The target was a phage transcriptional regulator of the ArpU family, from Thomasclavelia.

Target sequence: MSYIDRLDRKRSIQAARHEMNHFSDLYKMHETYDDSYRIRGVSCNCELINMINYLNYDSREINKIERRDRQIEEIQKVLKAISKIRKEKELEYIFYKYIQVKSNEEIEEVMKIKRRTRERISSDALFTMALLLNVEVFFENM

Starting minibinder sequence: MSEIERRKRALKRRAYRAYPRLLEKYPLVRRGAEHLIESSEIESEEDAEAVMEIIDEALRRLEEAE

Here is the predicted structure of the unmutated complex.
Amino acid sequence: MSYIDRLDRKRSIQAARHEMNHFSDLYKMHETYDDSYRIRGVSCNCELINMINYLNYDSREINKIERRDRQIEEIQKVLKAISKIRKEKELEYIFYKYIQVKSNEEIEEVMKIKRRTRERISSDALFTMALLLNVEVFFENM
Amino acid sequence: MSEIERRKRALKRRAYRAYPRLLEKYPLVRRGAEHLIESSEIESEEDAEAVMEIIDEALRRLEEAE
Repeated sequence: MSYIDRLDRKRSIQAARHEMNHFSDLYKMHETYDDSYRIRGVSCNCELINMINYLNYDSREINKIERRDRQIEEIQKVLKAISKIRKEKELEYIFYKYIQVKSNEEIEEVMKIKRRTRERISSDALFTMALLLNVEVFFENM
Repeated sequence: MSEIERRKRALKRRAYRAYPRLLEKYPLVRRGAEHLIESSEIESEEDAEAVMEIIDEALRRLEEAE
């Protein structure tokens, strides 16, 4: 029986969904906003800058007993895992669903996909994240 | 295709030419840069330069951390 056949896909997806929902809550809680980036006089929430600030967080120089610093490290860990997604549609879905926190209808509109396709991409993306975050679940007594 | 969409395509090509290694190495950063371009109203060359300045600053920070 192969490694893949020993994986409980449903429970692995559930585990990843839990981790990604937690990530979204932390990401939103610590989101930074820099009004110095304006286009046509309209303030811009620059997701690119926010993501890079988290990716550049240097844990080697910071006292890790602080709750805030540990939460930022959790955000960084998940962003690094997302960065390893190889399939473009999975990356797009994770970006819109968990970083941008769009509704399912909004995701279907922006990605130009129907509900059934979104559900398939979601399942595939979360299974990928389960492996990347090391939260995959195996069938018992295998 | 609208003039705004042409400017967005040109700006994406400009970003890829400027940071090919970083955008290939970090697909999430590439997705973020593409989202910034796609979500911006780029009605002029000035708008395009403002967006590119943000991309330059972001990728400069990433490059320095490496």

All structures and binding effects here were computed rather than measured, and may be mistaken.

## Design 1

We began with two binder substitutions, alanine 58 to tryptophan and arginine 61 to leucine. Ala58 lay against the target's Leu48 and Ile49, while Arg61 had a hydrogen bond to Asn53 and a backbone hydrogen bond with Asn56. What happened to predicted binding was that it went down. No reliable complex emerged, so crowding and lost hydrogen bonds were both possible causes.

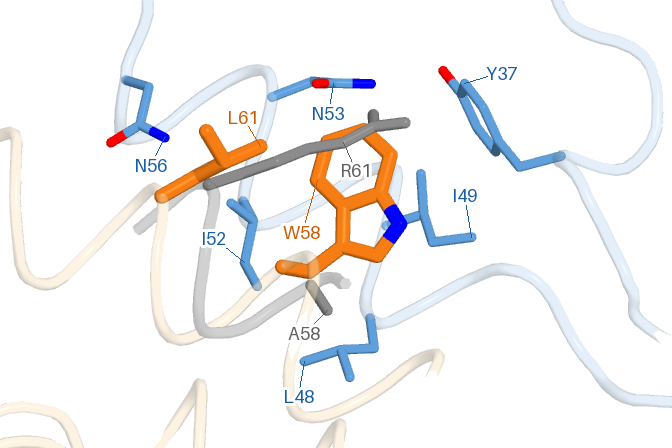
Alanine 58 to tryptophan and arginine 61 to leucine near target Leu48, Ile49 and Asn53, with old side chains gray, new ones orange and target residues blue. These views use one predicted model apiece and draw its polar contacts as dashes; some don't hold up in repeat predictions, and the text doesn't count them.

## Design 2

Back on the starting binder, we changed arginine 30 to histidine, histidine 35 to valine and alanine 65 to asparagine. Arg30 formed a salt bridge with target Glu88, His35 met Phe95 and hydrogen-bonded to Gln100, and Ala65 touched Asn56. Together, these substitutions gave a compromised predicted affinity. The binder's placement became uncertain, perhaps for want of those polar partnerships.

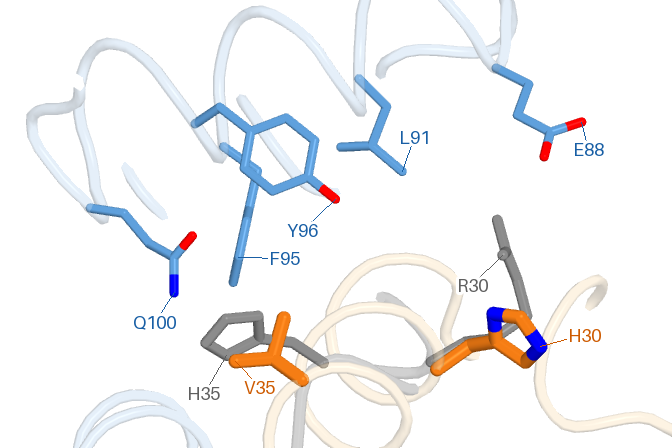
Histidine 35 to valine and arginine 30 to histidine, near target Glu88, Phe95 and Gln100.

## Design 3

Next came leucine 28 to valine. The leucine sat among the target's Met51, Leu79, Ile82, Ser83, Leu91 and Ile99. For this binder, the substitution was predicted to help binding, and the design became the current lead. Val28 kept Met51, Ile82 and Leu91, while binder Tyr26, Pro27 and Val29 gained contacts with target Leu55, Ser83 and Met51, respectively. The shorter side chain probably let its neighbours settle closer.

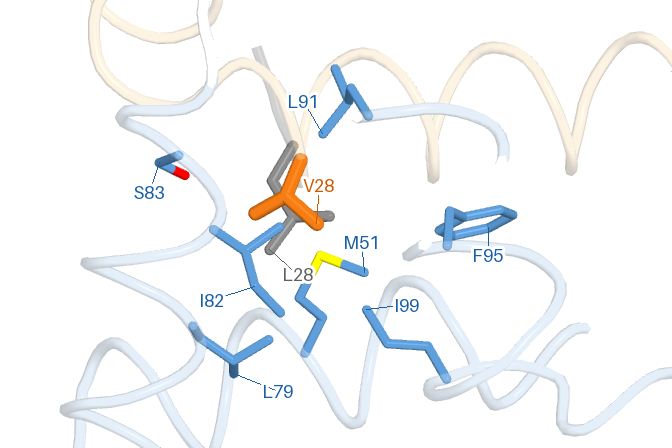
Leucine 28 to valine, among target Met51, Ile82 and Leu91.

## Design 4

We then took valine 28 to alanine, where the valine touched target Met51, Ile82 and Leu91. Set against the current lead, this variant was a far weaker predicted binder. It had no dependable pose; a lone methyl group likely left this hydrophobic pocket underfilled.

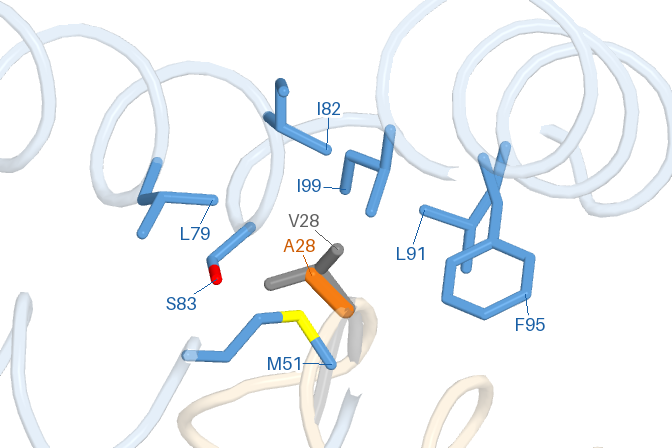
Valine 28 to alanine, among target Met51, Ile82 and Leu91.

## Design 5

One position along, we changed valine 29 to lysine. The valine rested on target Met51 and Ile52. The substitution severely compromised computed affinity. No convincing arrangement was found, plausibly because burying a charge against nonpolar side chains is costly.

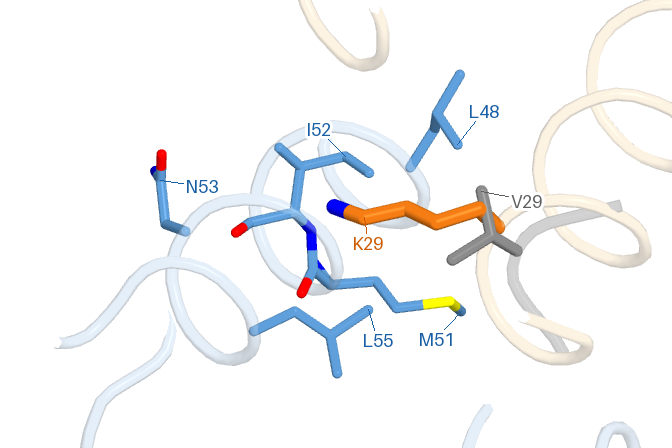
Valine 29 to lysine, laid onto the earlier design's pose beside target Met51 and Ile52.

## Design 6

Here valine 28 to phenylalanine accompanied alanine 50 to leucine. Val28 occupied the target's Met51, Ile82 and Leu91 pocket, and Ala50 touched Ile39. Now, when it came to this pair, predicted binding got much worse. The pose was unresolved. Since even leucine had trailed valine, the ring may have overfilled the pocket, though Leu50 could also have contributed.

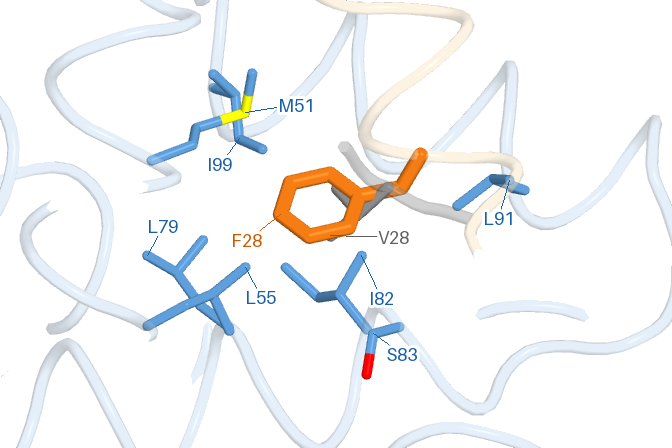
Valine 28 to phenylalanine, among target Met51, Ile82 and Leu91.

## Design 7

We next changed tyrosine 26 to asparagine and leucine 62 to serine. Both original residues touched target Leu55, and Leu62 also met Ile52. Modelled binding went down. Asn26 only grazed target Ser83, and Ser62 kept just Ile52. Uncovering Leu55, along with lost packing on Met51, may have outweighed the contacts gained elsewhere.

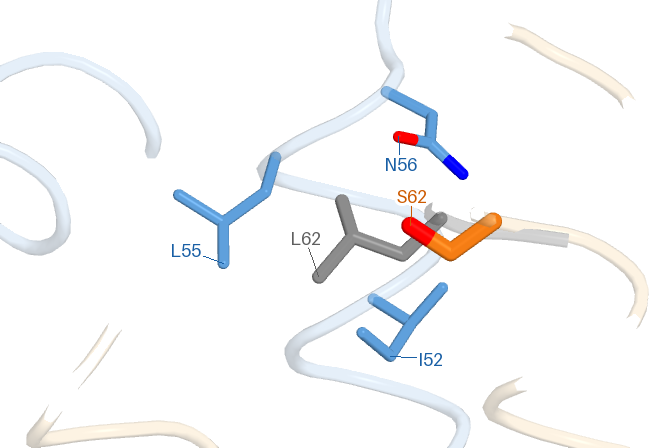
Leucine 62 to serine, near target Ile52, Leu55 and Asn56.

## Design 8

Then came tyrosine 26 to histidine with histidine 35 to glutamate. Tyr26 leaned on target Leu55, and His35 on Phe95 and Gln100. Introduced into the binder, the pair left predicted affinity roughly conserved, and we kept the current lead. His26 merely brushed target Ser83, while Glu35 retained its packing but lost the Gln100 hydrogen bond. A new backbone hydrogen bond between binder Val28 and target Ser83 may have compensated.

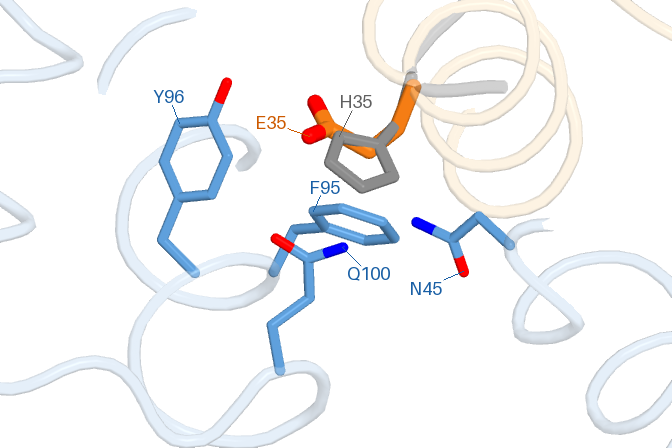
Histidine 35 to glutamate, beside target Phe95 and Gln100.

## Design 9

This design took arginine 31 to serine and alanine 50 to serine. Arg31 lay along target Glu92 and Phe95, and Ala50 against Ile39. For this binder, the pair hindered predicted binding. Ser31 reached only Phe95, and Ser50 had no lasting contact, suggesting that small polar side chains covered these surfaces poorly.

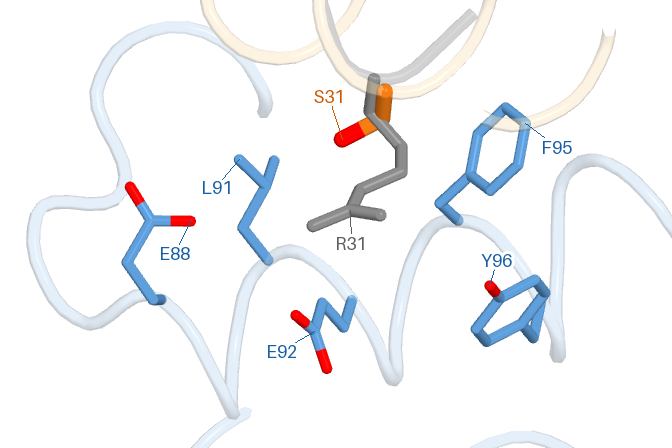
Arginine 31 to serine, near target Glu92 and Phe95.

## Design 10

We changed leucine 59 to valine, at a position that only skimmed target Ile52. Against the current lead, the variant was a weaker predicted binder. Val59 made no consistent contact, binder Tyr26 lost target Leu55, and Val28 and Val29 lost Met51. The leucine may therefore have supported the interface indirectly.

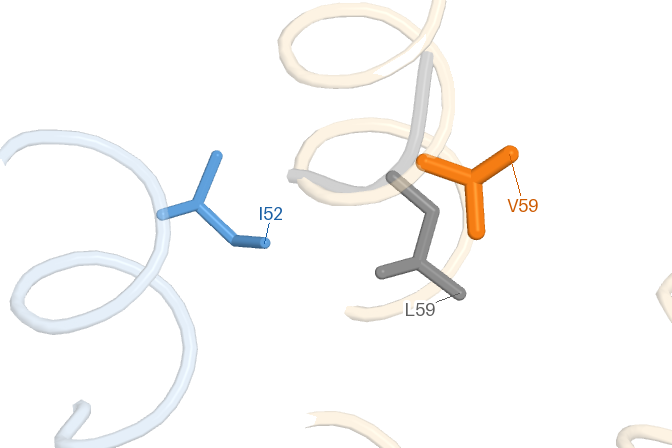
Leucine 59 to valine, near target Ile52.

## Design 11

Next were isoleucine 42 to proline and glutamate 57 to isoleucine. Ile42, in a loop, had no regular target partner; Glu57 touched and hydrogen-bonded to target Tyr37. The substitutions boosted predicted affinity, and both were carried forward. Ile57 still lay against Tyr37, Pro42 grazed target Arg40, and binder Ser40 and Glu41 gained backbone hydrogen bonds with that arginine. Proline may have steadied the loop, but neither substitution was tested alone.

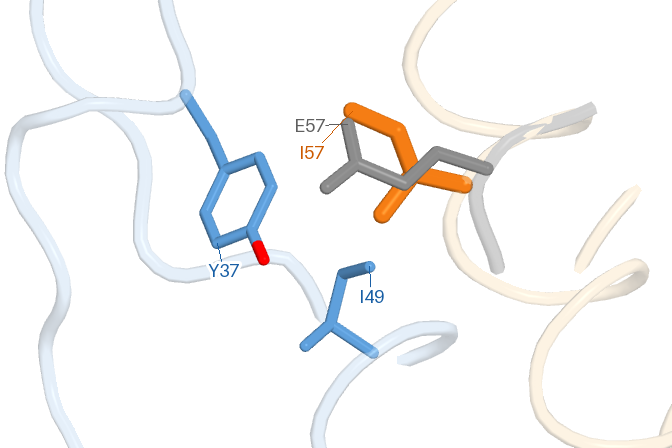
Glutamate 57 to isoleucine, near target Tyr37 and Ile49.

## Design 12

We then combined arginine 13 to glutamate, arginine 31 to leucine and glycine 32 to alanine. Arg13 had no stable target contact. In the current lead, Arg31 formed salt bridges with target Glu88 and Glu92, hydrogen-bonded to Tyr96 and lay across Leu91, Glu92 and Phe95. Gly32 scarcely reached Leu48 and Phe95.

When it came to this trio, predicted binding got better, and all three joined the current lead. Glu13 stayed out of contact, Leu31 kept the packing without the polar bonds, and Ala32 nestled against target Leu48, Met51 and Phe95. Fuller hydrophobic coverage and alanine's preference for helices could explain the shared gain.

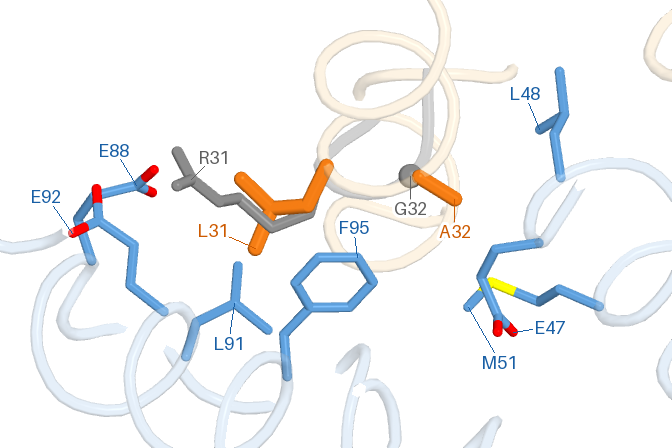
Arginine 31 to leucine and glycine 32 to alanine, near target Leu48, Met51, Leu91 and Phe95.

## Design 13

Here we changed glutamate 41 to aspartate, isoleucine 54 to leucine and leucine 59 to phenylalanine. Glu41 had a backbone hydrogen bond with target Arg40, Ile54 touched Tyr37 and Ile49, and Leu59 brushed Leu48 and Ile52. What happened to computed binding was that it fell. Leu54 traded target Tyr37 for Cys44 and Phe59 met Leu48, while Asp41 lost its bond to Arg40 and binder Asp47 stopped packing there. A looser hold on that target loop was one plausible cause.

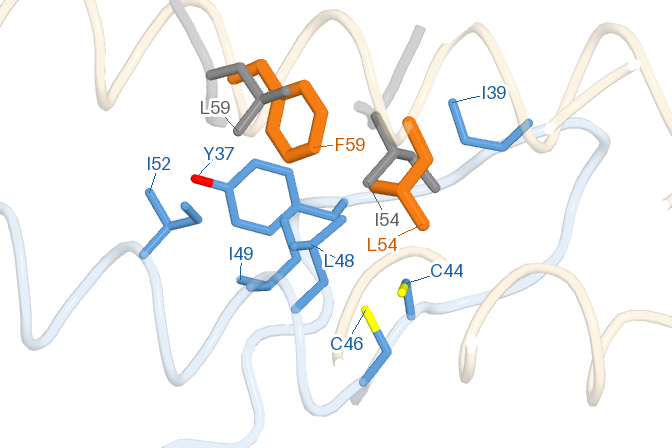
Isoleucine 54 to leucine and leucine 59 to phenylalanine, near target Tyr37, Cys44, Leu48 and Ile49.

## Design 14

Alanine 58 to glutamine replaced a residue resting on target Leu48. Introduced into the binder, it gave about the same predicted affinity and was not retained. Gln58 reached both Leu48 and Ile49, but binder Ile54 lost Ile49 and Ala32 lost Phe95, so gains and losses perhaps cancelled.

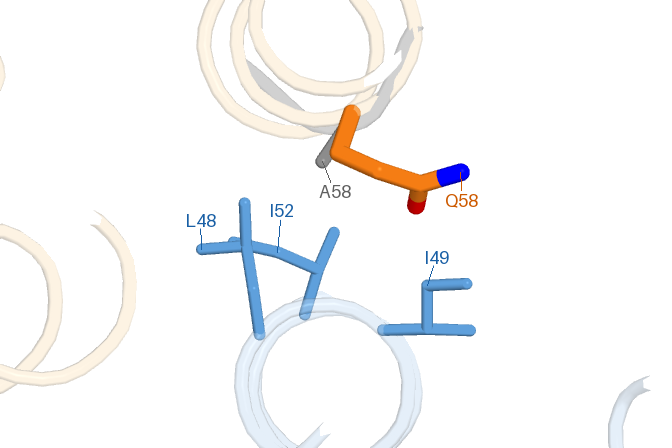
Alanine 58 to glutamine, beside target Leu48, Ile49 and Ile52.

## Design 15

We next took leucine 31 to tryptophan, alanine 33 to isoleucine and leucine 36 to isoleucine. Leu31 covered target Leu91, Glu92 and Phe95, Ala33 met Leu48, and Leu36 met Cys46. The combination greatly hindered predicted binding. No trustworthy pose remained; added bulk and branching may have kept the helix from seating.

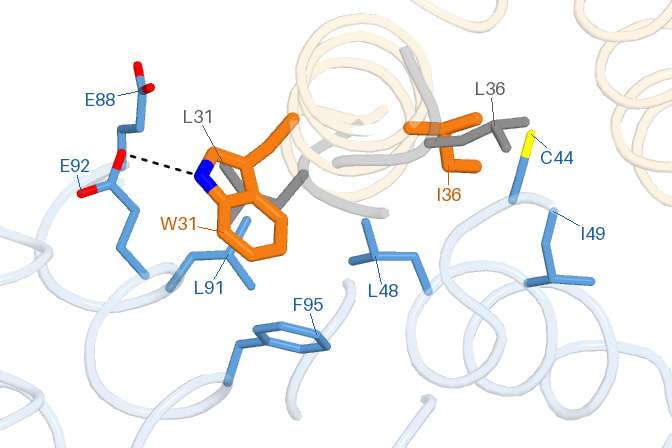
Leucine 31 to tryptophan and leucine 36 to isoleucine, near target Leu48, Leu91 and Phe95.

## Design 16

Then came valine 28 to arginine, alanine 32 to methionine and alanine 58 to phenylalanine. Val28 touched target Met51 and Ile82, both alanines touched Leu48, and Ala32 also met Met51 and Phe95. Set against the current lead, this was a far weaker predicted binder. It could not be placed reliably, possibly because larger side chains, one of them charged, crowded snug hydrophobic sites.

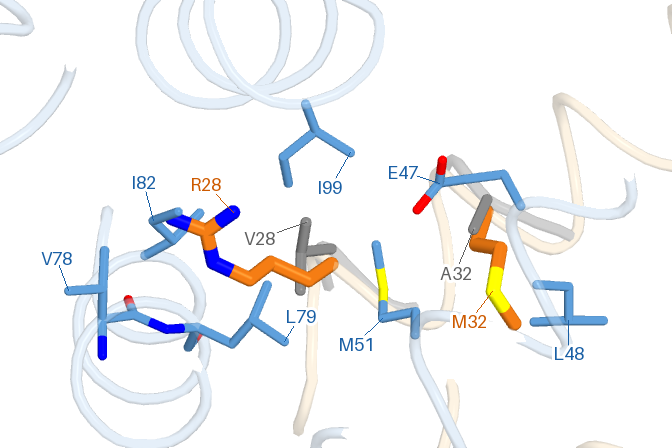
Valine 28 to arginine and alanine 32 to methionine, laid onto the earlier design's pose near target Leu48, Met51 and Ile82.

## Design 17

We changed leucine 31 to lysine and isoleucine 54 to arginine. Leu31 lay over target Leu91, Glu92 and Phe95, and Ile54 against Tyr37 and Ile49. The pair sharply compromised predicted affinity. Lys31 kept the packing and added salt bridges to target Glu88 and Glu92, while Arg54 held Tyr37 but lost Ile49. Those contacts hardly explained so large a drop, though stripping water from the new charges might have.

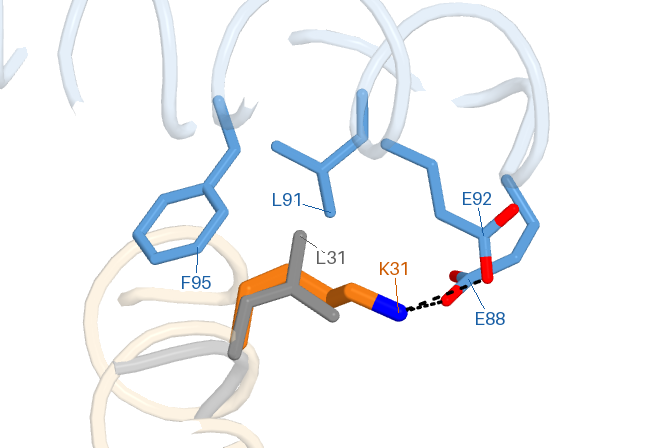
Leucine 31 to lysine, near target Glu88, Leu91, Glu92 and Phe95.

## What the target wanted

The best overall was design 12, predicted to bind far better than the start. It carried leucine 28 to valine, isoleucine 42 to proline, glutamate 57 to isoleucine, arginine 13 to glutamate, arginine 31 to leucine and glycine 32 to alanine.

Final sequence: MSEIERRKRALKERAYRAYPRLLEKYPVVRLAAEHLIESSEPESEEDAEAVMEIIDIALRRLEEAE

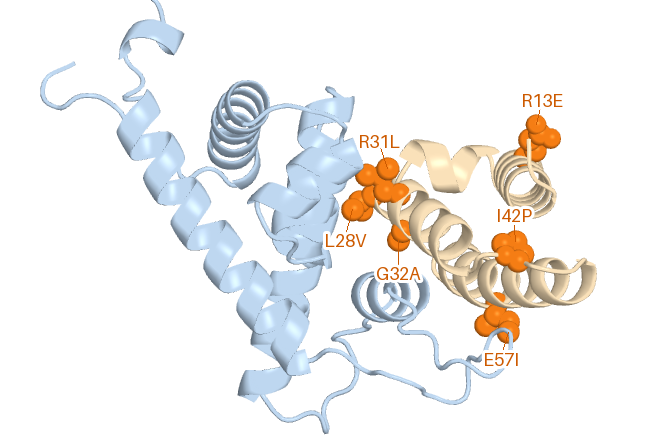
The final complex, with the target pale blue, the binder pale orange and side chains that differ from the start as orange spheres.

The predictions favored a closely fitted hydrophobic face built from modest side chains. The clearest case was binder position 28, against target Met51 and Ile82, where valine beat both leucine and alanine. Beside it, they favored nonpolar Val29 on Met51 and Ile52 and, as part of a combination, Leu31 and Ala32 over Phe95.

On the binder's next helix, they favored keeping Ile54 against target Tyr37 and Ile49, and Leu62 against Ile52 and Leu55, with Leu59 in support. Position 58 accepted alanine or glutamine. Around this core, the best design paired binder Arg30 with target Glu88, His35 with Gln100, and Asp47 and the backbone near Pro42 with Arg40.

The predictions argued against charge at binder position 29 and shortening Leu59. Less certainly, because the substitutions came in groups, they disfavored charge at 28 or 54, large aromatic rings at 28, 31 or 58, and serine in place of packing side chains. Extra salt bridges were no guarantee of stronger predicted binding.